Reshaping a minibinder for a Rhizobium Lrp family regulator

Target sequence: MKPIFVQLQCAPGKTYEVADAIYKTERVSELYSTSGDYDLLLKVYIQEGEDIGKFVNDQIASIPGIVRSLTTLTFRAF

Starting minibinder sequence: SVLAVIDRGLAVLKKIRDEKDEAAFERLIRTDLSEFEGELKSAVRAAGLEDSDLYRQVIENIDALKSAPPEEKRMLVYMVIAQLKAFKAEVQ

A model of the two together, with the target as the first chain:
């Protein structure tokens, strides 16, 4: 089972509210605040047959306070 | 069975998640969660699944939850639920 990584840019002052909503989905295995162009980094394990685009759109991007997201798929762990 | 143990563990974690009284919350971590952790370790060993990265993450975060500052424990419960759900999907 391979994870995906999602980076979130949050509206000013909204990062903690977004982080709170994110971990309460019970879908996020790791959650970090980060420096740079994005504010949050999420590690999510996607179940076999699950639509990744639908998951991100329905459960992540729908959260108020998210300005943009970047999803990175993984192919192999070394 | 590992799946049966995982399902009981998810129920335990959701009971802990929903417990609003801080003393009861801590008591469930010391009792019910510790019992689940032992049961999971035994079932995973019997099934030969000890090398799963998801299993190791679940155990590491249960251990972290026991020693975490109180303000961090509630967030960790949600993350263990997520990790245990992922491990369940891997085992199925």
């Amino acid at each position: 089972m391979k994870p995906i990584f999602v980076q979130l840019q949050c509206a000013p002052g909204k990062t903690y509210e977004v982080a709170d909503a994110i971990y309460k989905t019970e879908r996020v295995s790791e959650l970090y605040s980060t420096s740079g162009d994005y504010d949050l980094l999420l590690k999510v394990y996607i179940q076999e047959g699950e639509d990744i685009g639908k998951f991100v759109n329905d459960q992540i991007a729908s959260i108020p306070g998210i300005v943009r997201s970047l999803t990175t798929l993984t192919f192999r762990a070394f | 069975s590992v799946l049966a143990v995982i399902d009981r563990g998810l129920a335990v974690l959701k009971k802990i998640r929903d417990e609003k009284d801080e003393a009861a919350f801590e008591r469930l971590i010391r009792t019910d969660l510790s019992e689940f952790e032992g049961e999971l370790k035994s079932a995973v060993r019997a099934a030969g699944l000890e090398d799963s990265d998801l299993y190791r993450q679940v155990i590491e975060n249960i251990d972290a939850l026991k020693s975490a500052p109180p303000e961090e424990k509630r967030m960790l419960v949600y993350m263990v639920i997520a990790q245990l759900k992922a491990f369940k999907a891997e085992v199925q």

The target is a DNA-binding Lrp family transcriptional regulator from Rhizobium, or possibly one domain of it. The site spans its helical residues Asp20, Tyr23 and Lys24, strand residues Ser29, Glu30, Leu31 and Tyr45, and loop residues Met1, Glu26, Arg27, Val28 and Gln47.

The binder meets it mostly through helix 4, helped by helices 1 and 3. All structures and outcomes here come from prediction, not experiment. Each round is compared with the working design, the best so far, and every substitution is in the binder.

Q: Is the Met79→Trp, Ala82→Ile variant predicted to bind less well than the starting design?

A: Yes, far less well. Both sit mid-helix 4, where Met79 touches target Leu31 and Ala82 nestles against target Glu26, Arg27 and Val28. The variant cannot be placed reliably, perhaps because the added bulk holds the helix away.

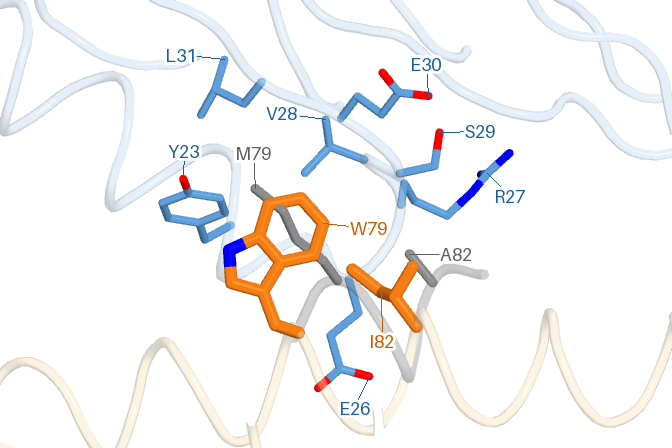
Met79→Trp and Ala82→Ile by target Tyr23 and Glu26 through Leu31, with old side chains gray, new ones orange and target residues blue. In every panel, a dashed line is a polar contact in that particular model; only those that persist from model to model count as bonds in the text.

Q: With Arg17→His and Leu54→Tyr, would you expect a stronger or weaker binder?

A: Much weaker, by prediction. Arg17 in helix 1 forms a salt bridge with target Glu26, and Leu54 in helix 3 rests on target Tyr45. No dependable binding arrangement emerges. Short, mostly neutral histidine is probably a poor stand-in for arginine, though tyrosine may also contribute.

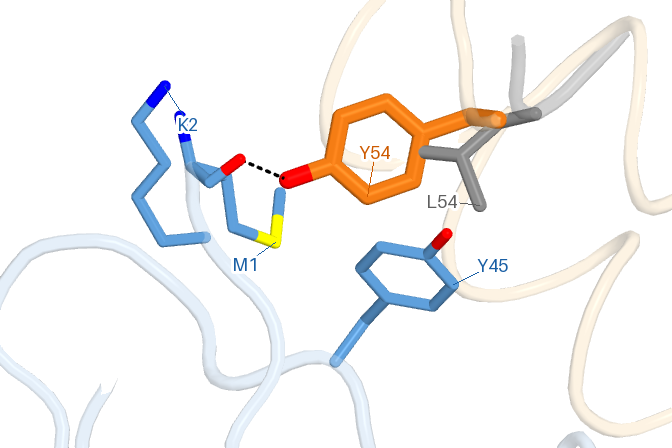
Leu54→Tyr with target Met1, Lys2 and Tyr45.

Q: How does Ala82→Val with Ala89→Gln compare in predicted affinity?

A: It falls short. Val82 adds contact with target Ser29, while position 89, further along helix 4, trades target Gln47 for Met1. Binder Ile81 and Lys85 lose target Glu26, and binder Gln57 loses its hydrogen bond to target Tyr45, suggesting that larger side chains disturb the fit.

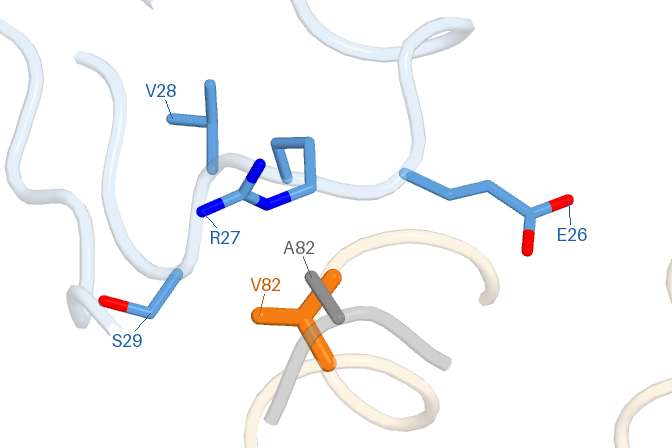
Ala82→Val with target Glu26 through Ser29.

Q: Do Arg17→Lys and Glu90→Asp improve predicted affinity?

A: No, it holds steady. Lysine, also long and positive, keeps the salt bridge to target Glu26. Near the end of helix 4, Asp90 hydrogen-bonds to the backbone of target Met1, which Glu90 only grazes, without evident benefit. The starting design stays.

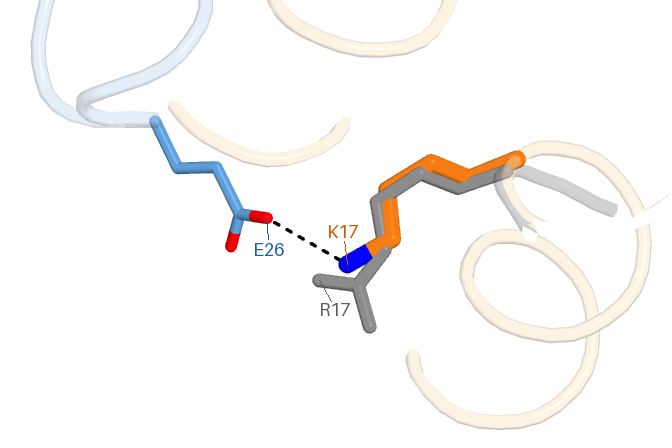
Arg17→Lys with target Glu26.

Q: Is the Arg17→Leu, Tyr78→Arg variant predicted to bind less well?

A: Yes, by a wide margin, and its position on the target is uncertain. Leucine cannot pair with target Glu26, and helix 4 gives up the ring that lies across target Tyr23, Lys24 and Glu26. Either loss could be responsible.

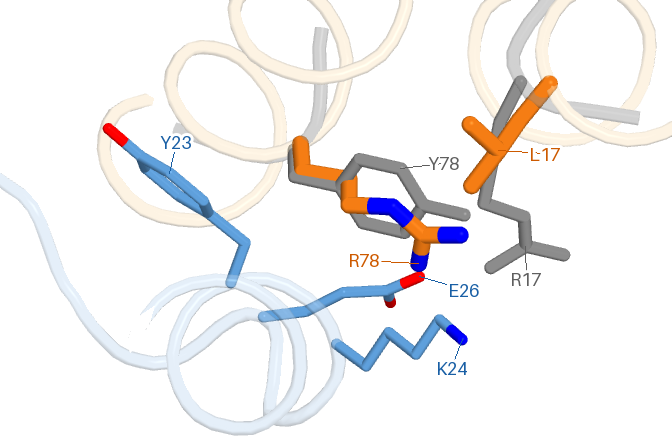
Tyr78→Arg and Arg17→Leu with target Tyr23, Lys24 and Glu26.

Q: Would Gln83→Arg and Ala89→Asp make the modelled binding stronger or weaker?

A: Weaker. On helix 4, Arg83 keeps glutamine's hydrogen bond to the target Ser29 backbone and gains a salt bridge with target Glu30, but approaches the positive target Lys43. Asp89 adds target Met1 alongside Gln47. Repulsion, or the cost of shielding aspartate from water, may outweigh the gains.

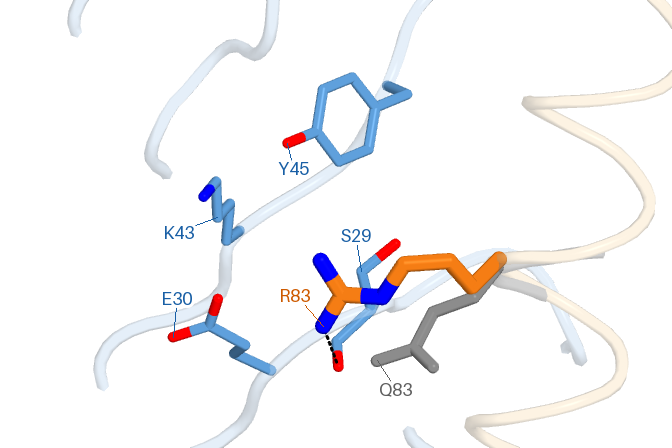
Gln83→Arg with target Ser29, Glu30, Lys43 and Tyr45.

Q: Where do Arg17→Leu and Lys85→Glu leave predicted affinity?

A: Far below the working design. Both original residues form salt bridges with target Glu26. Leu17 only brushes it, and Glu85, now sharing its charge, has no lasting contact. Binder Lys14 steps in to pair with Glu26, apparently without making up the loss.

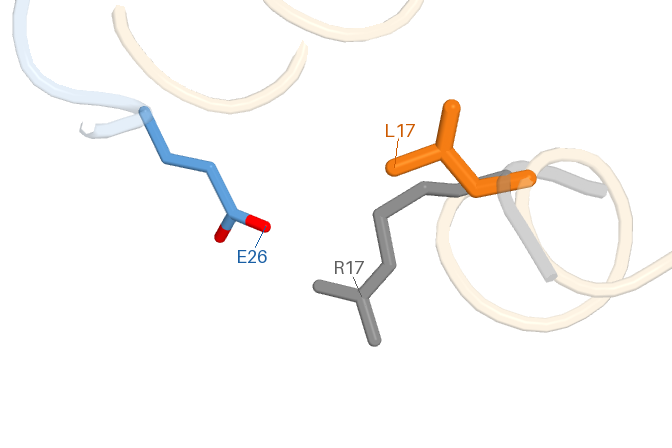
Arg17→Leu with target Glu26.

Q: Do Leu54→Phe and Ala86→Val raise predicted affinity?

A: Yes, it improves. From helices 3 and 4, both larger side chains keep target Tyr45 and also reach target Met1, plausibly filling out a hydrophobic patch. Binder Gln83 moves its hydrogen bond from the backbone of target Ser29 to the side chain, while binder Gln57 and Met79 release target Tyr45 and Leu31, respectively. This becomes the working design.

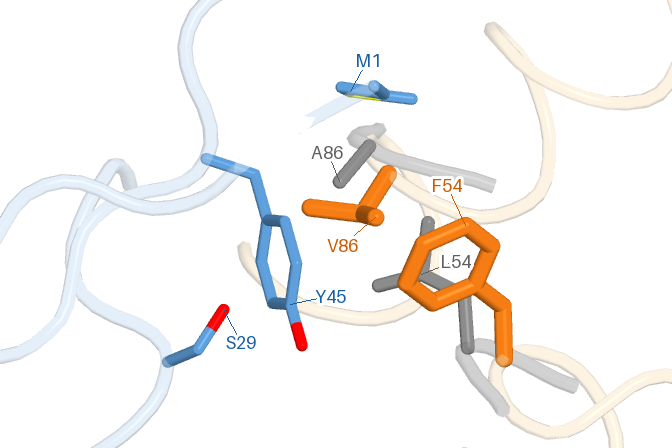
Ala86→Val and Leu54→Phe with target Met1, Ser29 and Tyr45.

Q: Is the Asn61→Lys, Met75→His variant expected to bind less well?

A: No, it is predicted to bind better. Asn61 in helix 3 has no stable contact, whereas the longer lysine hydrogen-bonds to the target Ser29 backbone. In helix 4, His75 keeps methionine's contact with target Tyr23 and adds a hydrogen bond to target Asp20. Binder Met79 also settles against Tyr23. The new polar contacts may explain the gain, and both substitutions carry forward.

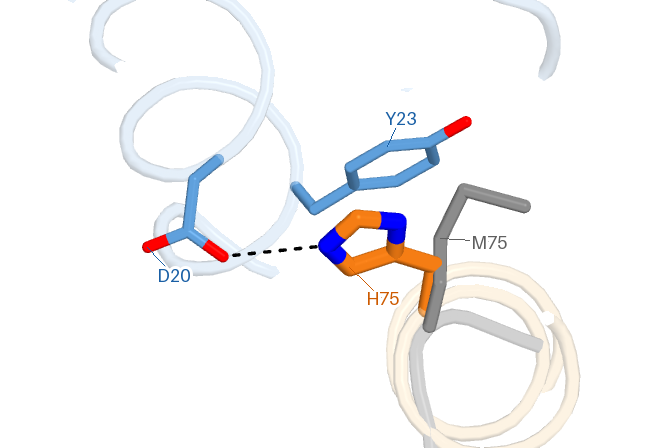
Met75→His with target Asp20 and Tyr23.

Q: With Ser1→Gly and Met79→Leu, is predicted binding stronger or weaker?

A: Neither; it is comparable, so the working design stays. The binder's first residue makes no steady contact either way. Leu79 keeps target Tyr23 but drops Ser29 and Glu30, suggesting those contacts matter little.

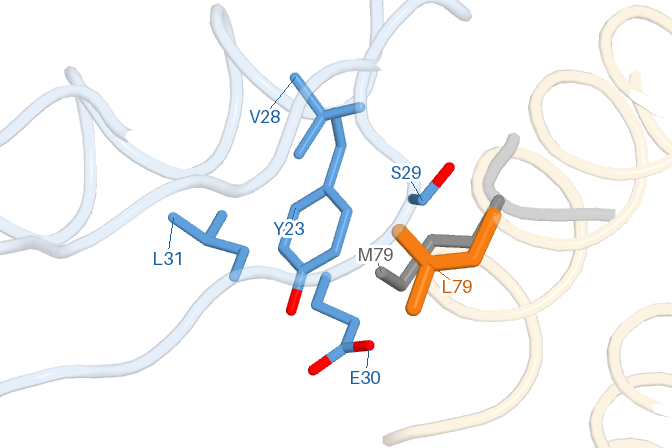
Met79→Leu with target Tyr23 and Val28 through Leu31.

Q: How does Lys61→Thr with His75→Leu compare in computed affinity?

A: It matches the working design closely and is not adopted. The hydrogen bonds from these positions to target Ser29 and Asp20 vanish, though Leu75 still touches target Tyr23. Binder Gln57 now bonds to target Glu30 and binder Met79 regains target Leu31, which may compensate.

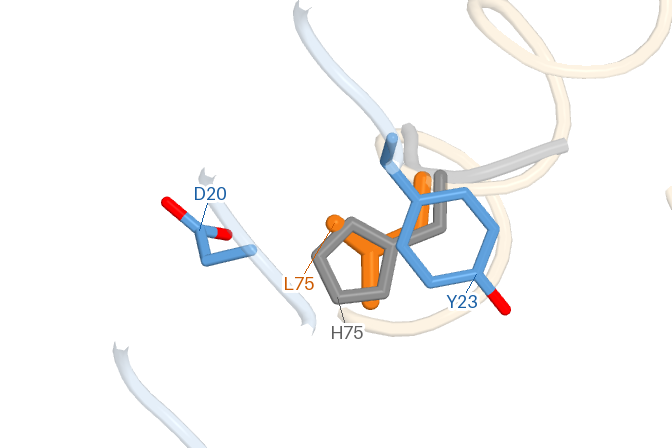
His75→Leu with target Asp20 and Tyr23.

Q: Do Met79→Phe and Ala82→Lys improve predicted affinity?

A: No, it drops sharply. Phe79 adds target Leu31, and Lys82 reaches target Ser29 and the Tyr45 backbone. But the lysine sits near the like-charged target Arg27, and binder His75 loses its bond to target Asp20. Crowding and repulsion are plausible causes.

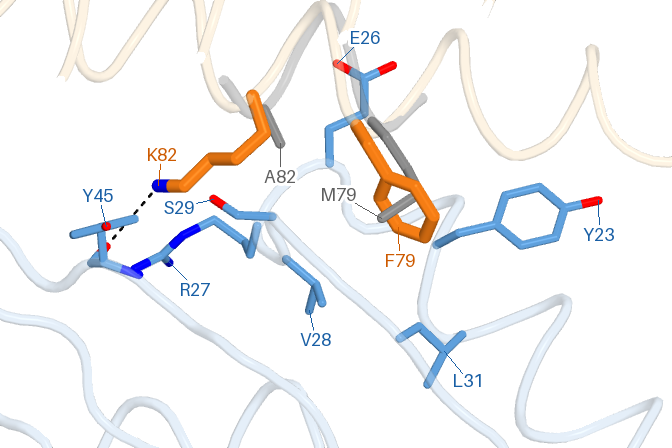
Ala82→Lys and Met79→Phe with target Tyr23, Glu26 through Ser29, Leu31 and Tyr45.

Q: Is the Tyr78→Trp, Gln83→Tyr variant predicted to bind less well?

A: Yes, much less well. Trp78 keeps tyrosine's partners, and Tyr83 hydrogen-bonds to target Glu30 instead of Ser29. Binder Phe54 loses target Met1, and binder Lys61 loses its bond to target Ser29, so the bigger rings may displace their neighbours.

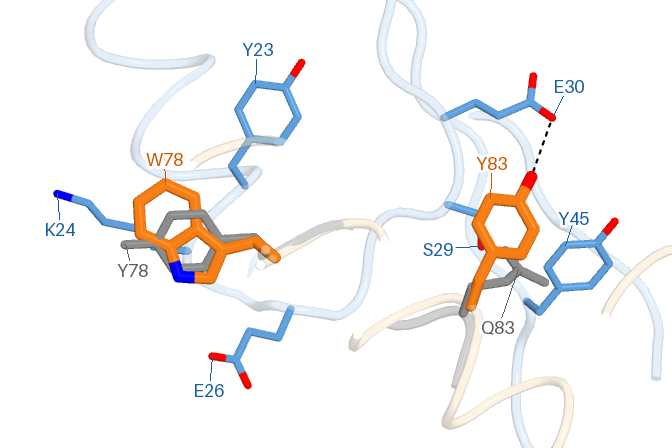
Tyr78→Trp and Gln83→Tyr with target Tyr23, Lys24, Glu26, Ser29, Glu30 and Tyr45.

Q: Would you expect stronger or weaker binding from Phe54→Ile and Glu90→Leu?

A: Neither; the prediction is about level, and the working design stays. Ile54 gives up target Met1 but keeps Tyr45, so a ring seems optional. Leu90, like glutamate, only skims target Met1.

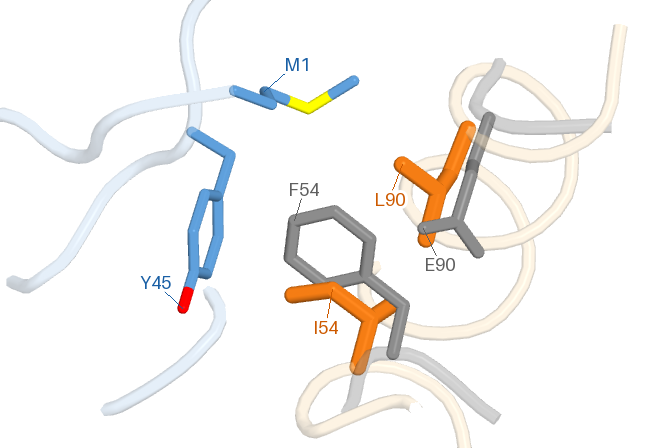
Phe54→Ile and Glu90→Leu with target Met1 and Tyr45.

Q: How does Phe54→His with Lys61→His compare in modelled affinity?

A: It falls short. His54 keeps target Tyr45 but loses Met1, while His61 retains the bond to the target Ser29 backbone with less packing. Since isoleucine also loses Met1, histidine's polarity at 54 is a likelier cause, though the pair leaves this unresolved.

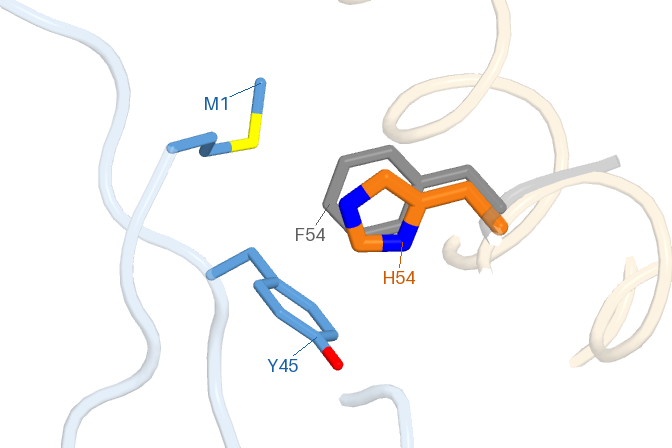
Phe54→His with target Met1 and Tyr45.

Q: Do Arg17→Asp and Phe54→Tyr improve predicted affinity?

A: No, it drops. Tyr54 keeps phenylalanine's contacts and adds a hydrogen bond to the target Met1 backbone. Negative Asp17 forfeits the salt bridge to target Glu26, which seems the likelier cause.

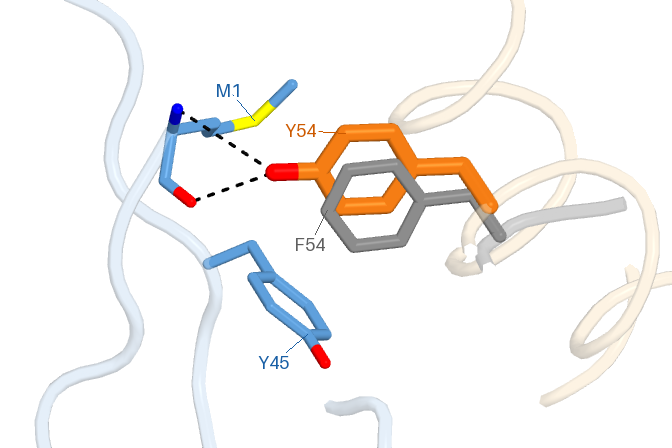
Phe54→Tyr with target Met1 and Tyr45.

Q: Is the Ile81→Val, Lys85→Tyr variant predicted to bind less well?

A: Yes, less well. On helix 4, Val81 still leans on target Glu26, but Tyr85 loses the salt bridge and finds no steady partner. Binder Ala82 and Ala89 also slip from target Val28 and Gln47, respectively. The missing charge is the natural suspect.

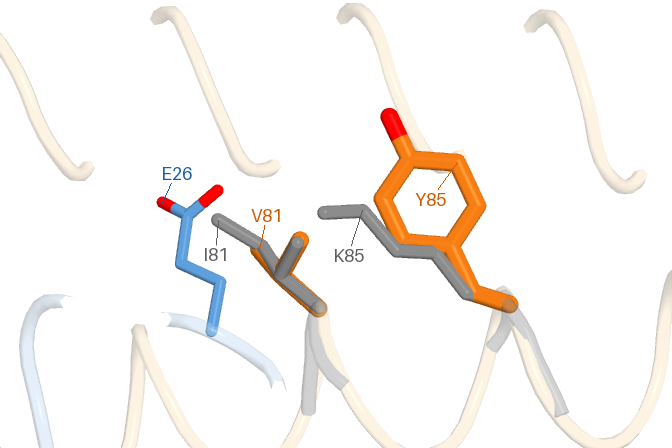
Ile81→Val and Lys85→Tyr with target Glu26.

The best design overall carries Leu54→Phe, Asn61→Lys, Met75→His and Ala86→Val. It is predicted to bind far better than the start, with a confidently modelled interface.

Final sequence: SVLAVIDRGLAVLKKIRDEKDEAAFERLIRTDLSEFEGELKSAVRAAGLEDSDFYRQVIEKIDALKSAPPEEKRHLVYMVIAQLKVFKAEVQ

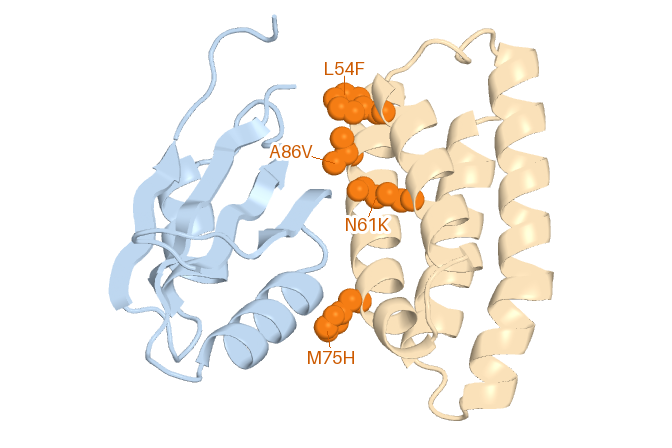
The final complex, with the target pale blue, the binder pale orange and side chains that differ from the start as orange spheres.

What does this target want? Substitutions come in pairs, so individual roles are inferred, but the predictions favor positive side chains around target Glu26: arginine or lysine at binder position 17, and lysine at 85. Every variant removing either charge fares worse.

They also favor hydrophobic residues at binder 54 and 86, such as phenylalanine and valine, against target Tyr45 and Met1. Binder Lys61 and His75 help as a pair, reaching target Ser29 and Asp20, though threonine and leucine do about as well.

Along helix 4, the predictions favor keeping Tyr78, methionine or leucine at 79, Gln83, and small alanines at 82 and 89. Avoid extra bulk in the middle of this helix and positive charges close to target Arg27 or Lys43.